Designing a nanobody against UPF0235 protein EDD80_10818

The target is the bacterial UPF0235 protein EDD80_10818: MIQPHAEGVILFLHIQPGASTTEVAGLYGDSLKIRVHAPPVDGKANKALLDFLTKLFDVPRSRVQLLKGETGRKKSVLIRGISLPAAKAVLPEK

The starting nanobody, numbered sequentially along its chain, is: EVQLVESGGGLVQPGGSLRLSCAASDYTASIQRTGWYRQAPGKGREFVAAISRDDITYYADSVKGRFTISRDNSKNTVYLQMNSLRAEDTAVYYCAALQLFGPPKRYWGQGTQVTVSS

Predicted complex (target, then binder):
Amino acid sequence: MIQPHAEGVILFLHIQPGASTTEVAGLYGDSLKIRVHAPPVDGKANKALLDFLTKLFDVPRSRVQLLKGETGRKKSVLIRGISLPAAKAVLPEK
Amino acid sequence: EVQLVESGGGLVQPGGSLRLSCAASDYTASIQRTGWYRQAPGKGREFVAAISRDDITYYADSVKGRFTISRDNSKNTVYLQMNSLRAEDTAVYYCAALQLFGPPKRYWGQGTQVTVSS
């Protein structure tokens, strides 16, 4: 779900586009499941996802970077400038 | 709509202790985390500690073992017990309450100054 990185943390996500709201939906295997309120067009869903993560972690948009999964449901995202304990504090518990 | 009021800050010698309090005017069922952040002059706001509704606690590495977060639900109050204070703990400490599920939202207090002076 989450691992440390030299610049912050990396999230491992499973995305469900086409939802009525963008929200954390719990865990999916080793990934954080996120419903995304956007059409299942990868560019729009990716933008909605990254905008949501900026609000969830309270970081500037420039610190949120999609690393892998630009065109798929499994994605990894780097959040810069946040410690692992700070990031875990805003995620669901097991 | 949630109003947070911090108290307990002050001037203390290195090695001393302080207890911060964060009283809420009203906690809704949507608030899943309450915690503390701090900001030293010329630095960004950094995470200190948080507590969940189920009393799961989270600590920054720099304070782990010295600070303890706790909650008294009968008083709608979260506490931060700060022991073994160091000069680098000097900052304005902000209480925060976090709505996690649905659209995320944060509520902030006004801050309380903690100064550790040798």

All structures and binding outcomes here are computed by a model, not measured.

What happens with Tyr58Met? The binder's Tyr58, in CDR2, rests against the target's Lys88 and Ala89 and hydrogen-bonds to Glu93. The variant is predicted to bind worse, so the start remains the working design. Methionine keeps the packing but loses the bond, probably for want of a hydroxyl. The binder's Arg106 also loses its bond to the target's Lys55 backbone.

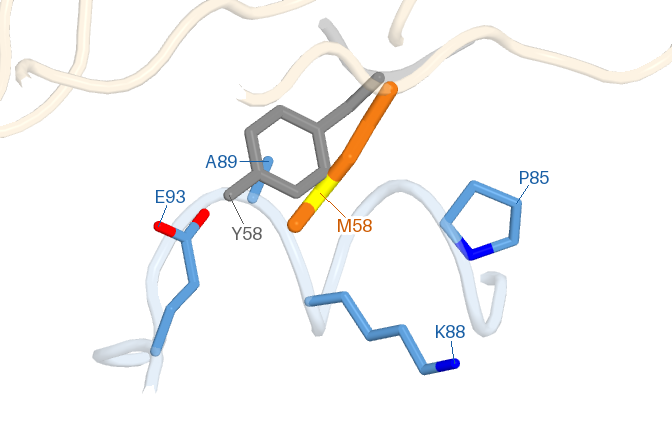
Tyr58Met beside target Pro85, Lys88, Ala89 and Glu93, with the old side chain gray, the new one orange and target residues blue. In every panel, a dashed line is a polar contact in that particular model; only those that persist from model to model count as bonds in the text.

How does Ser52Lys + Ile56Pro fare? In CDR2, Ser52 grazes the target's Glu93 and Ile56 lies against it. Predicted binding is about the same, and neither change is kept. Lys52 forms a salt bridge with Glu93 and bonds to the target's backbone at Lys88 and Leu91, while Pro56 still touches Glu93. The binder's Arg33 gains a backbone bond and Arg106 loses one. The cost of stripping water from these polar groups may offset the gains.

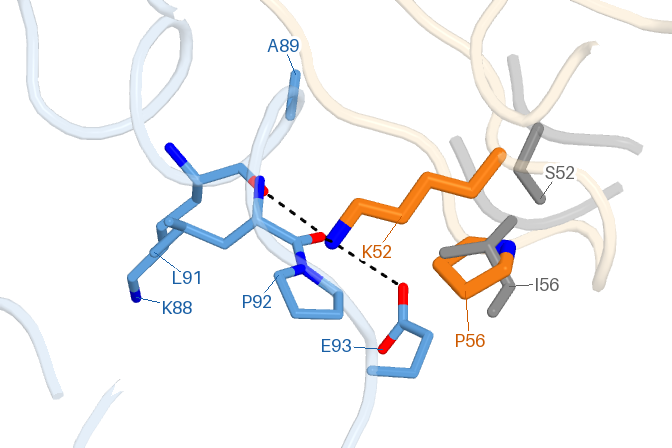
Ser52Lys + Ile56Pro near target Lys88, Ala89, Leu91 and Glu93.

What about Arg33Pro + Ser52Met + Gly102Gln + Pro104Lys? Arg33, in CDR1, bonds to the target's backbone at Ala89 and Leu91 and pairs with Glu93, which Ser52 brushes. In CDR3, Gly102 skims target Thr22, Glu23 and Phe52, and Pro104 sits on Phe52, Lys55 and Leu56. The model finds this variant far less likely to bind and cannot place it reliably, so it is dropped. Lysine on a largely hydrophobic patch is one suspect, though no change is isolated.

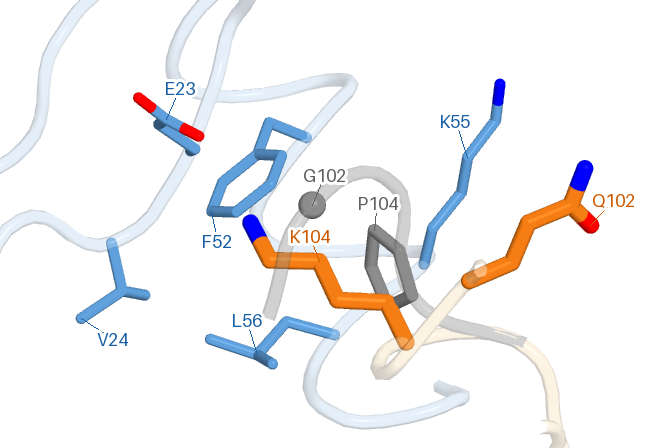
Pro104Lys and Gly102Gln, laid onto the earlier design's pose, near target Glu23, Phe52, Lys55 and Leu56.

What does Pro104Phe do at that patch, where proline meets the target's helical Phe52, Lys55 and Leu56? It is predicted to bind better and becomes the working design. Phenylalanine touches the same residues, so the gain probably comes from a broad ring covering them more fully.

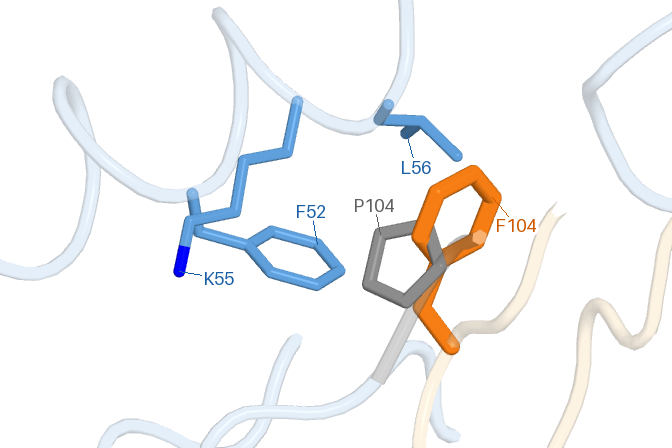
Pro104Phe against target Phe52, Lys55 and Leu56.

Where does Gln32Ser + Arg33Ala + Ile56Thr + Leu98Ile lead? Gln32 has no lasting contact, Arg33 has its backbone bonds and salt bridge, Ile56 touches target Glu93, and Leu98 in CDR3 touches target Val90. By the model, this variant is more likely to bind, and all four changes carry forward. Ala33 only brushes Ala89, the other new residues make no steady contact, and the binder's Leu100 leaves Val90. These losses do not explain the gain, but Arg33 is evidently dispensable here.

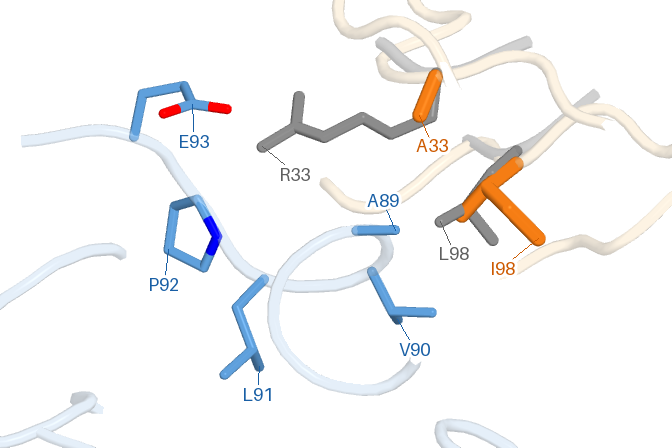
Arg33Ala and Leu98Ile near target Ala89, Val90, Leu91 and Glu93.

Does Asp54Ser + Ile98Leu make a difference? Asp54, in CDR2, holds its negative charge close to the target's negative Glu93, while Ile98 has no steady partner. The prediction hardly moves, and the working design stands. Ser54 hydrogen-bonds to Glu93 and Leu98 regains target Val90. Both look chemically favorable, so the contacts leave the level result unexplained.

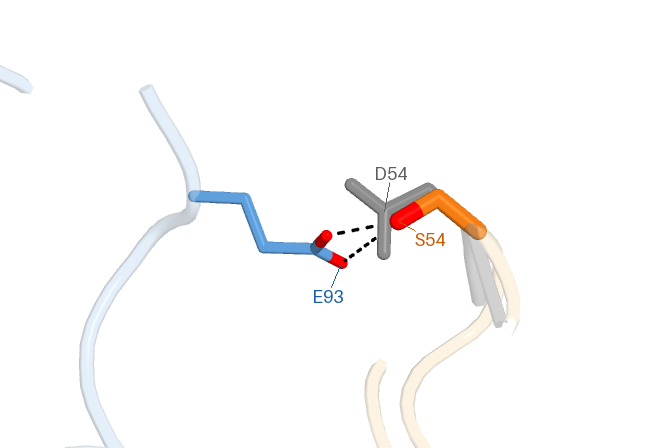
Asp54Ser beside target Glu93.

How about Tyr59Ser + Leu100Ile? Tyr59, in CDR2, just reaches the target's Pro85, and Leu100, in CDR3, nestles against Val24, Leu91 and Pro92. The pair is predicted to bind worse and is set aside. Ser59 still grazes Pro85, but Ile100 trades Leu91 and Pro92 for Leu56 and Val90. Branching nearer the backbone may fit this site less well, although Ser59 could also contribute.

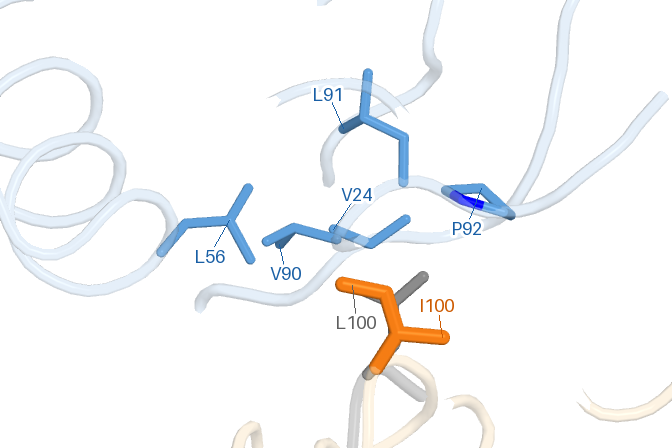
Leu100Ile among target Val24, Leu56, Val90, Leu91 and Pro92.

What follows from Leu100Asn + Phe101Trp + Gly102Arg + Phe104Ile, all in CDR3? Leu100 touches target Val24, Leu91 and Pro92, Phe101 touches Val24 and Pro92, Gly102 skims Glu23, and Phe104 covers Phe52, Lys55 and Leu56. Predicted binding is far worse, and nothing is kept. Asn100 bonds to the Val90 backbone, Trp101 shifts to Glu23, Arg102 forms a salt bridge with Glu23, and Ile104 loses Lys55. The new polar links apparently cannot replace the hydrophobic packing.

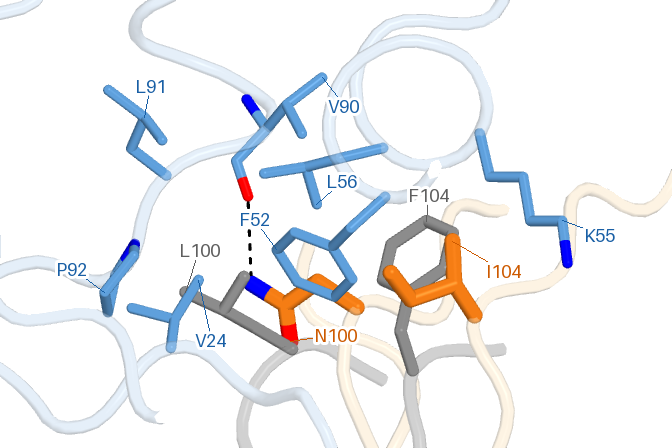
Leu100Asn and Phe104Ile near target Val24, Phe52, Lys55, Leu56, Val90, Leu91 and Pro92.

What does Asp54Arg + Thr56Ile bring? Asp54 still faces the like charge of target Glu93, and Thr56 has no regular contact. This variant is more likely to bind, by the model, and becomes the working design. Arg54 bonds to the target's Lys94 backbone, Ile56 leans on Glu93 again, and the binder's Ile98 and Leu100 both reach Val90. Relief of repulsion may help, but the earlier variant with Ser54 brought no gain, so the added packing may matter too.

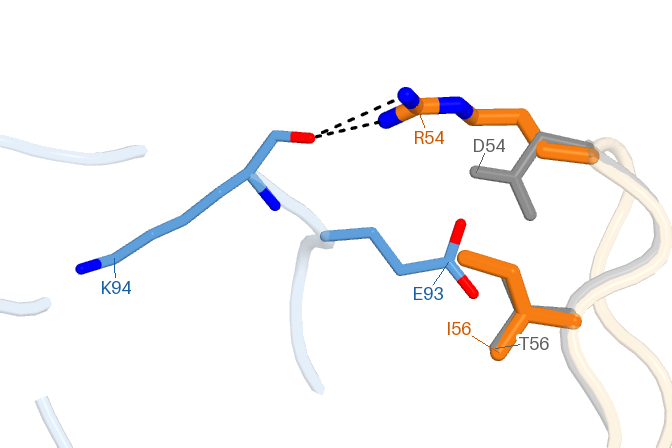
Asp54Arg + Thr56Ile beside target Glu93 and Lys94.

How does the interface respond to Ala50Asp? The binder's Ala50, in CDR2, lightly touches the target's Ala89. The model predicts worse binding, and alanine stays. Asp50 presses against Ala89, which offers its charge no partner. Although Arg54 gains a salt bridge to target Glu93, Tyr58 loses its bond there, Phe101 leaves Val24 and Arg106 releases Lys55. A crowded charge probably disturbs the overall fit.

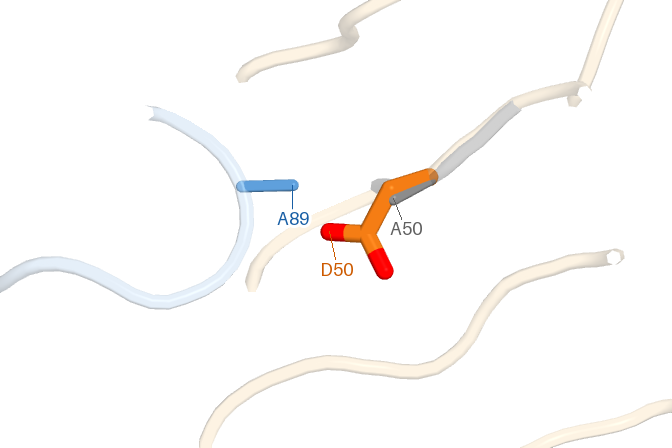
Ala50Asp beside target Ala89.

What comes of Thr34Met + Arg54Asp + Ile56Thr + Ile98Leu? Thr34, in CDR1, has no lasting contact, Arg54 bonds to target Lys94, Ile56 touches Glu93, and Ile98 touches Val90. The variant is less likely to bind, by the model, and is discarded. Met34 finds no partner and Leu98 keeps Val90, but Asp54 restores the like charge, Thr56 scarcely reaches Glu93, and Leu100 loses Val90. Undoing the earlier CDR2 pair is the likeliest cause.

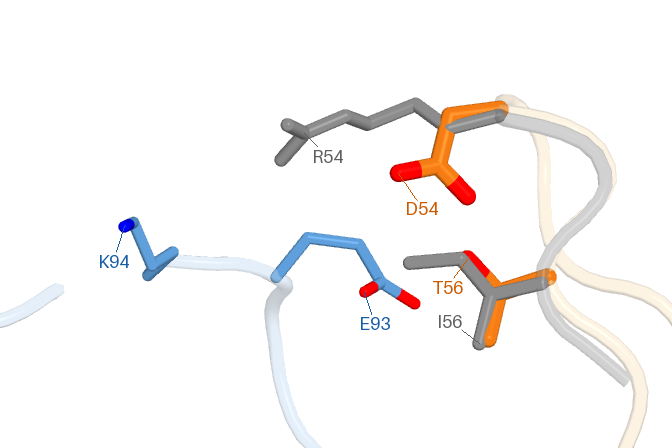
Arg54Asp and Ile56Thr beside target Glu93 and Lys94.

And Arg54Lys + Tyr58Ile + Leu100Pro + Phe104Tyr? Arg54 bonds to target Lys94, Tyr58 holds Lys88, Ala89 and Glu93, Leu100 fits among Val24, Val90, Leu91 and Pro92, and Phe104 covers the Phe52 patch. This combination is predicted to bind far worse, yields no trustworthy pose and is dropped. Several central contacts change together, so none can take the blame alone.

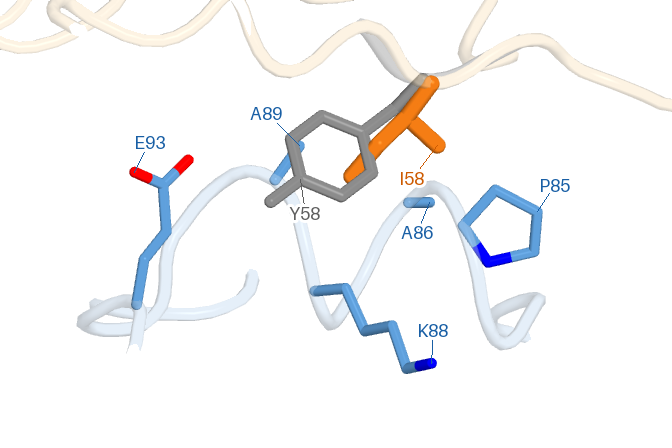
Tyr58Ile, laid onto the earlier design's pose, near target Pro85, Lys88, Ala89 and Glu93.

What is the effect of Tyr58Gly, at the residue that packs against target Lys88 and Ala89 and bonds to Glu93? By the model, binding becomes far less likely, so tyrosine stays. Glycine makes no steady contact, and a new salt bridge from the binder's Arg54 to Glu93 does not compensate. Methionine kept the packing and cost less, though in an earlier design, suggesting that both bulk and hydrogen bonding count.

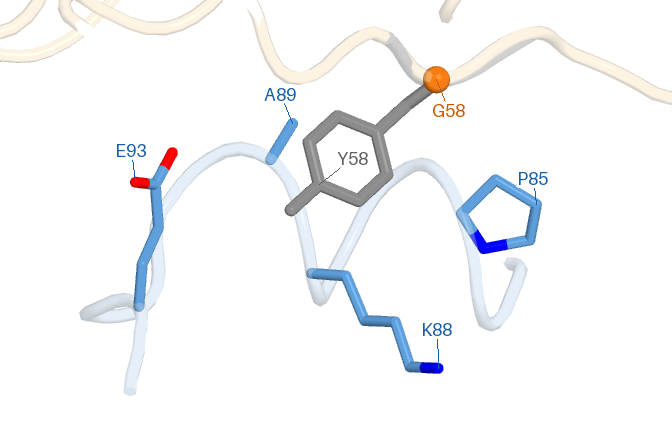
Tyr58Gly near target Pro85, Lys88, Ala89 and Glu93.

How does Ser52Asn compare? In the working design, Ser52 hydrogen-bonds to the target's Glu93. Predicted binding is essentially unchanged, and serine is retained. Asparagine makes the same bond, and the binder's Arg54 now also rests on Glu93. Either small polar side chain seems to serve.

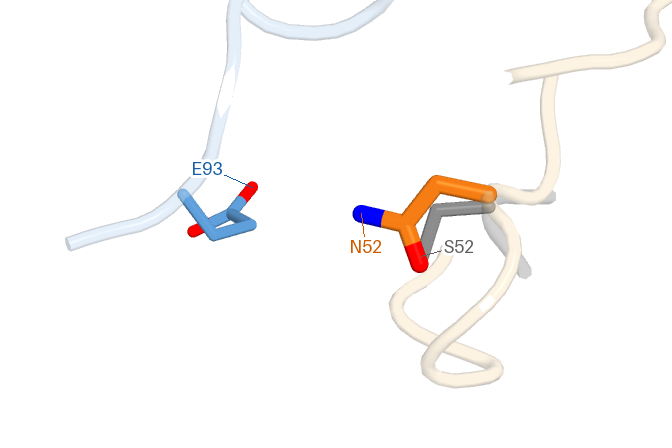
Ser52Asn beside target Glu93.

What happens with Gly102Ser + Phe104Ile? Gly102 skims the target's Glu23, and Phe104 lies across Phe52, Lys55 and Leu56. The pair is predicted to bind far worse and is not adopted. Ser102 has no steady contact, and Ile104 again misses Lys55. The binder's Leu100 also loses target Val90 and Leu91, and Phe101 loses Pro92. Removing the ring, the flexible glycine or both may shift the loop.

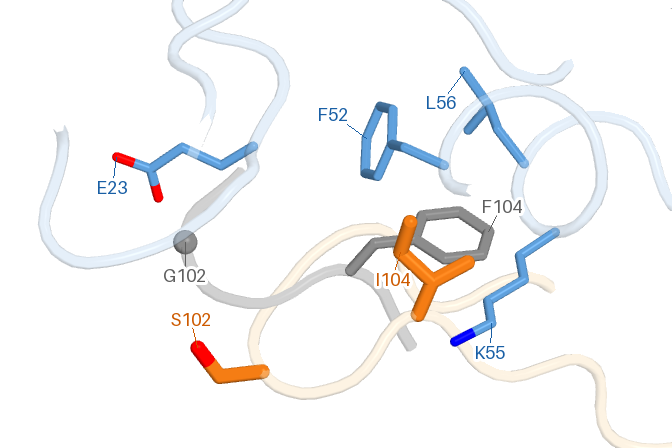
Gly102Ser + Phe104Ile near target Glu23, Phe52, Lys55 and Leu56.

What about Arg54Asn, where arginine bonds to the target's Lys94 backbone? The model rates it about as likely to bind, and the working design keeps arginine. Asn54 bonds to target Glu93 instead, suggesting that this position does not need a positive charge.

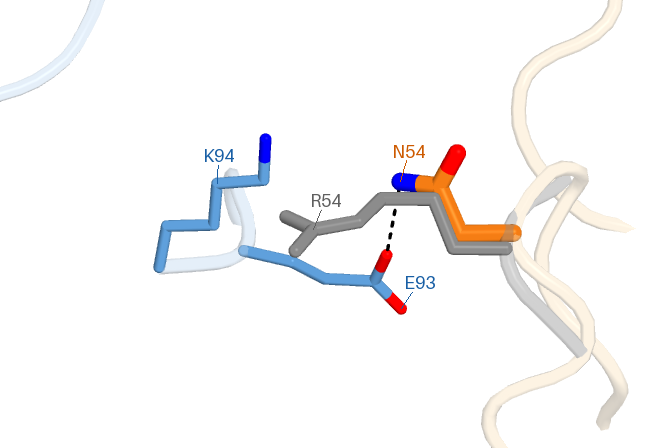
Arg54Asn beside target Glu93 and Lys94.

How does Tyr58His + Phe101Pro do? Tyr58 holds target Lys88, Ala89 and Glu93, while Phe101 covers Val24 and Pro92. Predicted binding is worse, and both changes are dropped. His58 keeps the packing and adds Pro85 but lacks the Glu93 bond. Pro101 makes no steady contact, and the binder's Leu100 slips off Val90 and Pro92. Either change could account for the decline.

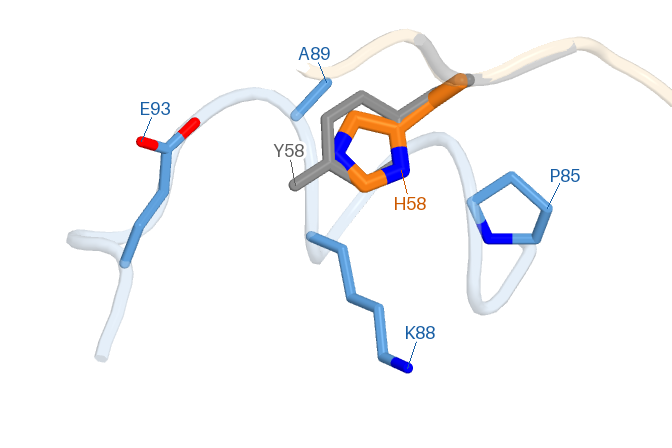
Tyr58His near target Pro85, Lys88, Ala89 and Glu93.

What results from Ala50Tyr + Ile98Val + Phe104Leu + Arg106Asn? Ala50 grazes target Ala89, Ile98 touches Val90, Phe104 covers the Phe52 patch, and Arg106, in CDR3, bonds to the backbone of Lys55 and Leu56. The variant is far less likely to bind, by the model, with no dependable pose, and is discarded. Crowding at position 50 and shorter CDR3 side chains are plausible causes, but cannot be separated.

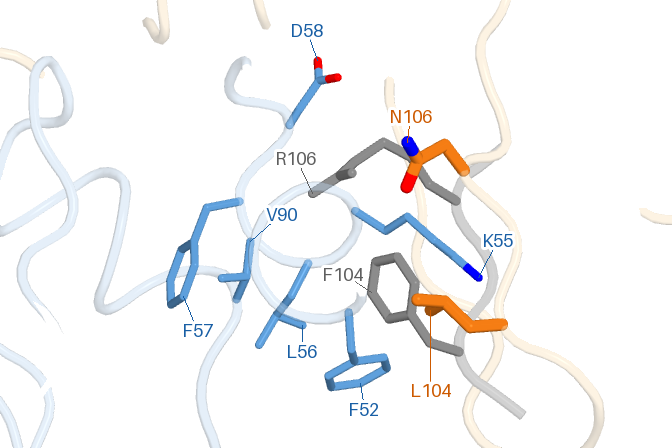
Phe104Leu and Arg106Asn, laid onto the earlier design's pose, near target Phe52, Lys55, Leu56 and Asp58.

The best design overall carries Gln32Ser + Arg33Ala + Asp54Arg + Leu98Ile + Pro104Phe. It has a confidently modelled interface and is predicted to bind far better than the start: EVQLVESGGGLVQPGGSLRLSCAASDYTASISATGWYRQAPGKGREFVAAISRRDITYYADSVKGRFTISRDNSKNTVYLQMNSLRAEDTAVYYCAAIQLFGPFKRYWGQGTQVTVSS

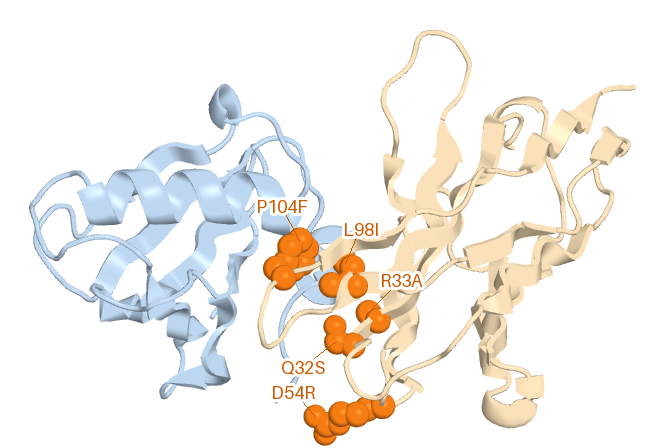
The final complex, with the target pale blue, the binder pale orange and side chains that differ from the start as orange spheres.

The predictions favor a hydrophobic CDR3. Phe104 covers the target's Phe52, Lys55 and Leu56, while Leu100 and Phe101 gather around Val24 and Pro92, and isoleucine or leucine at 98 meets Val90. Alongside, Arg106 bonds to the target's backbone, and framework Phe47, never varied, rests on Pro85, Ala86 and Ala89.

In CDR2, they favor Tyr58, which both packs against the target's helix and bonds to Glu93. Around Glu93, they favor Ile56 and hydrogen-bond donors: serine or asparagine at 52, and arginine or asparagine at 54. They disfavor aspartate at 50, the pairing of Asp54 with Thr56, and replacing Tyr58. Every variant that replaced Gly102 or Phe104 is also predicted to bind far worse, though always with other changes present. Above all, the model favors preserving hydrophobic packing over trading it for extra salt bridges.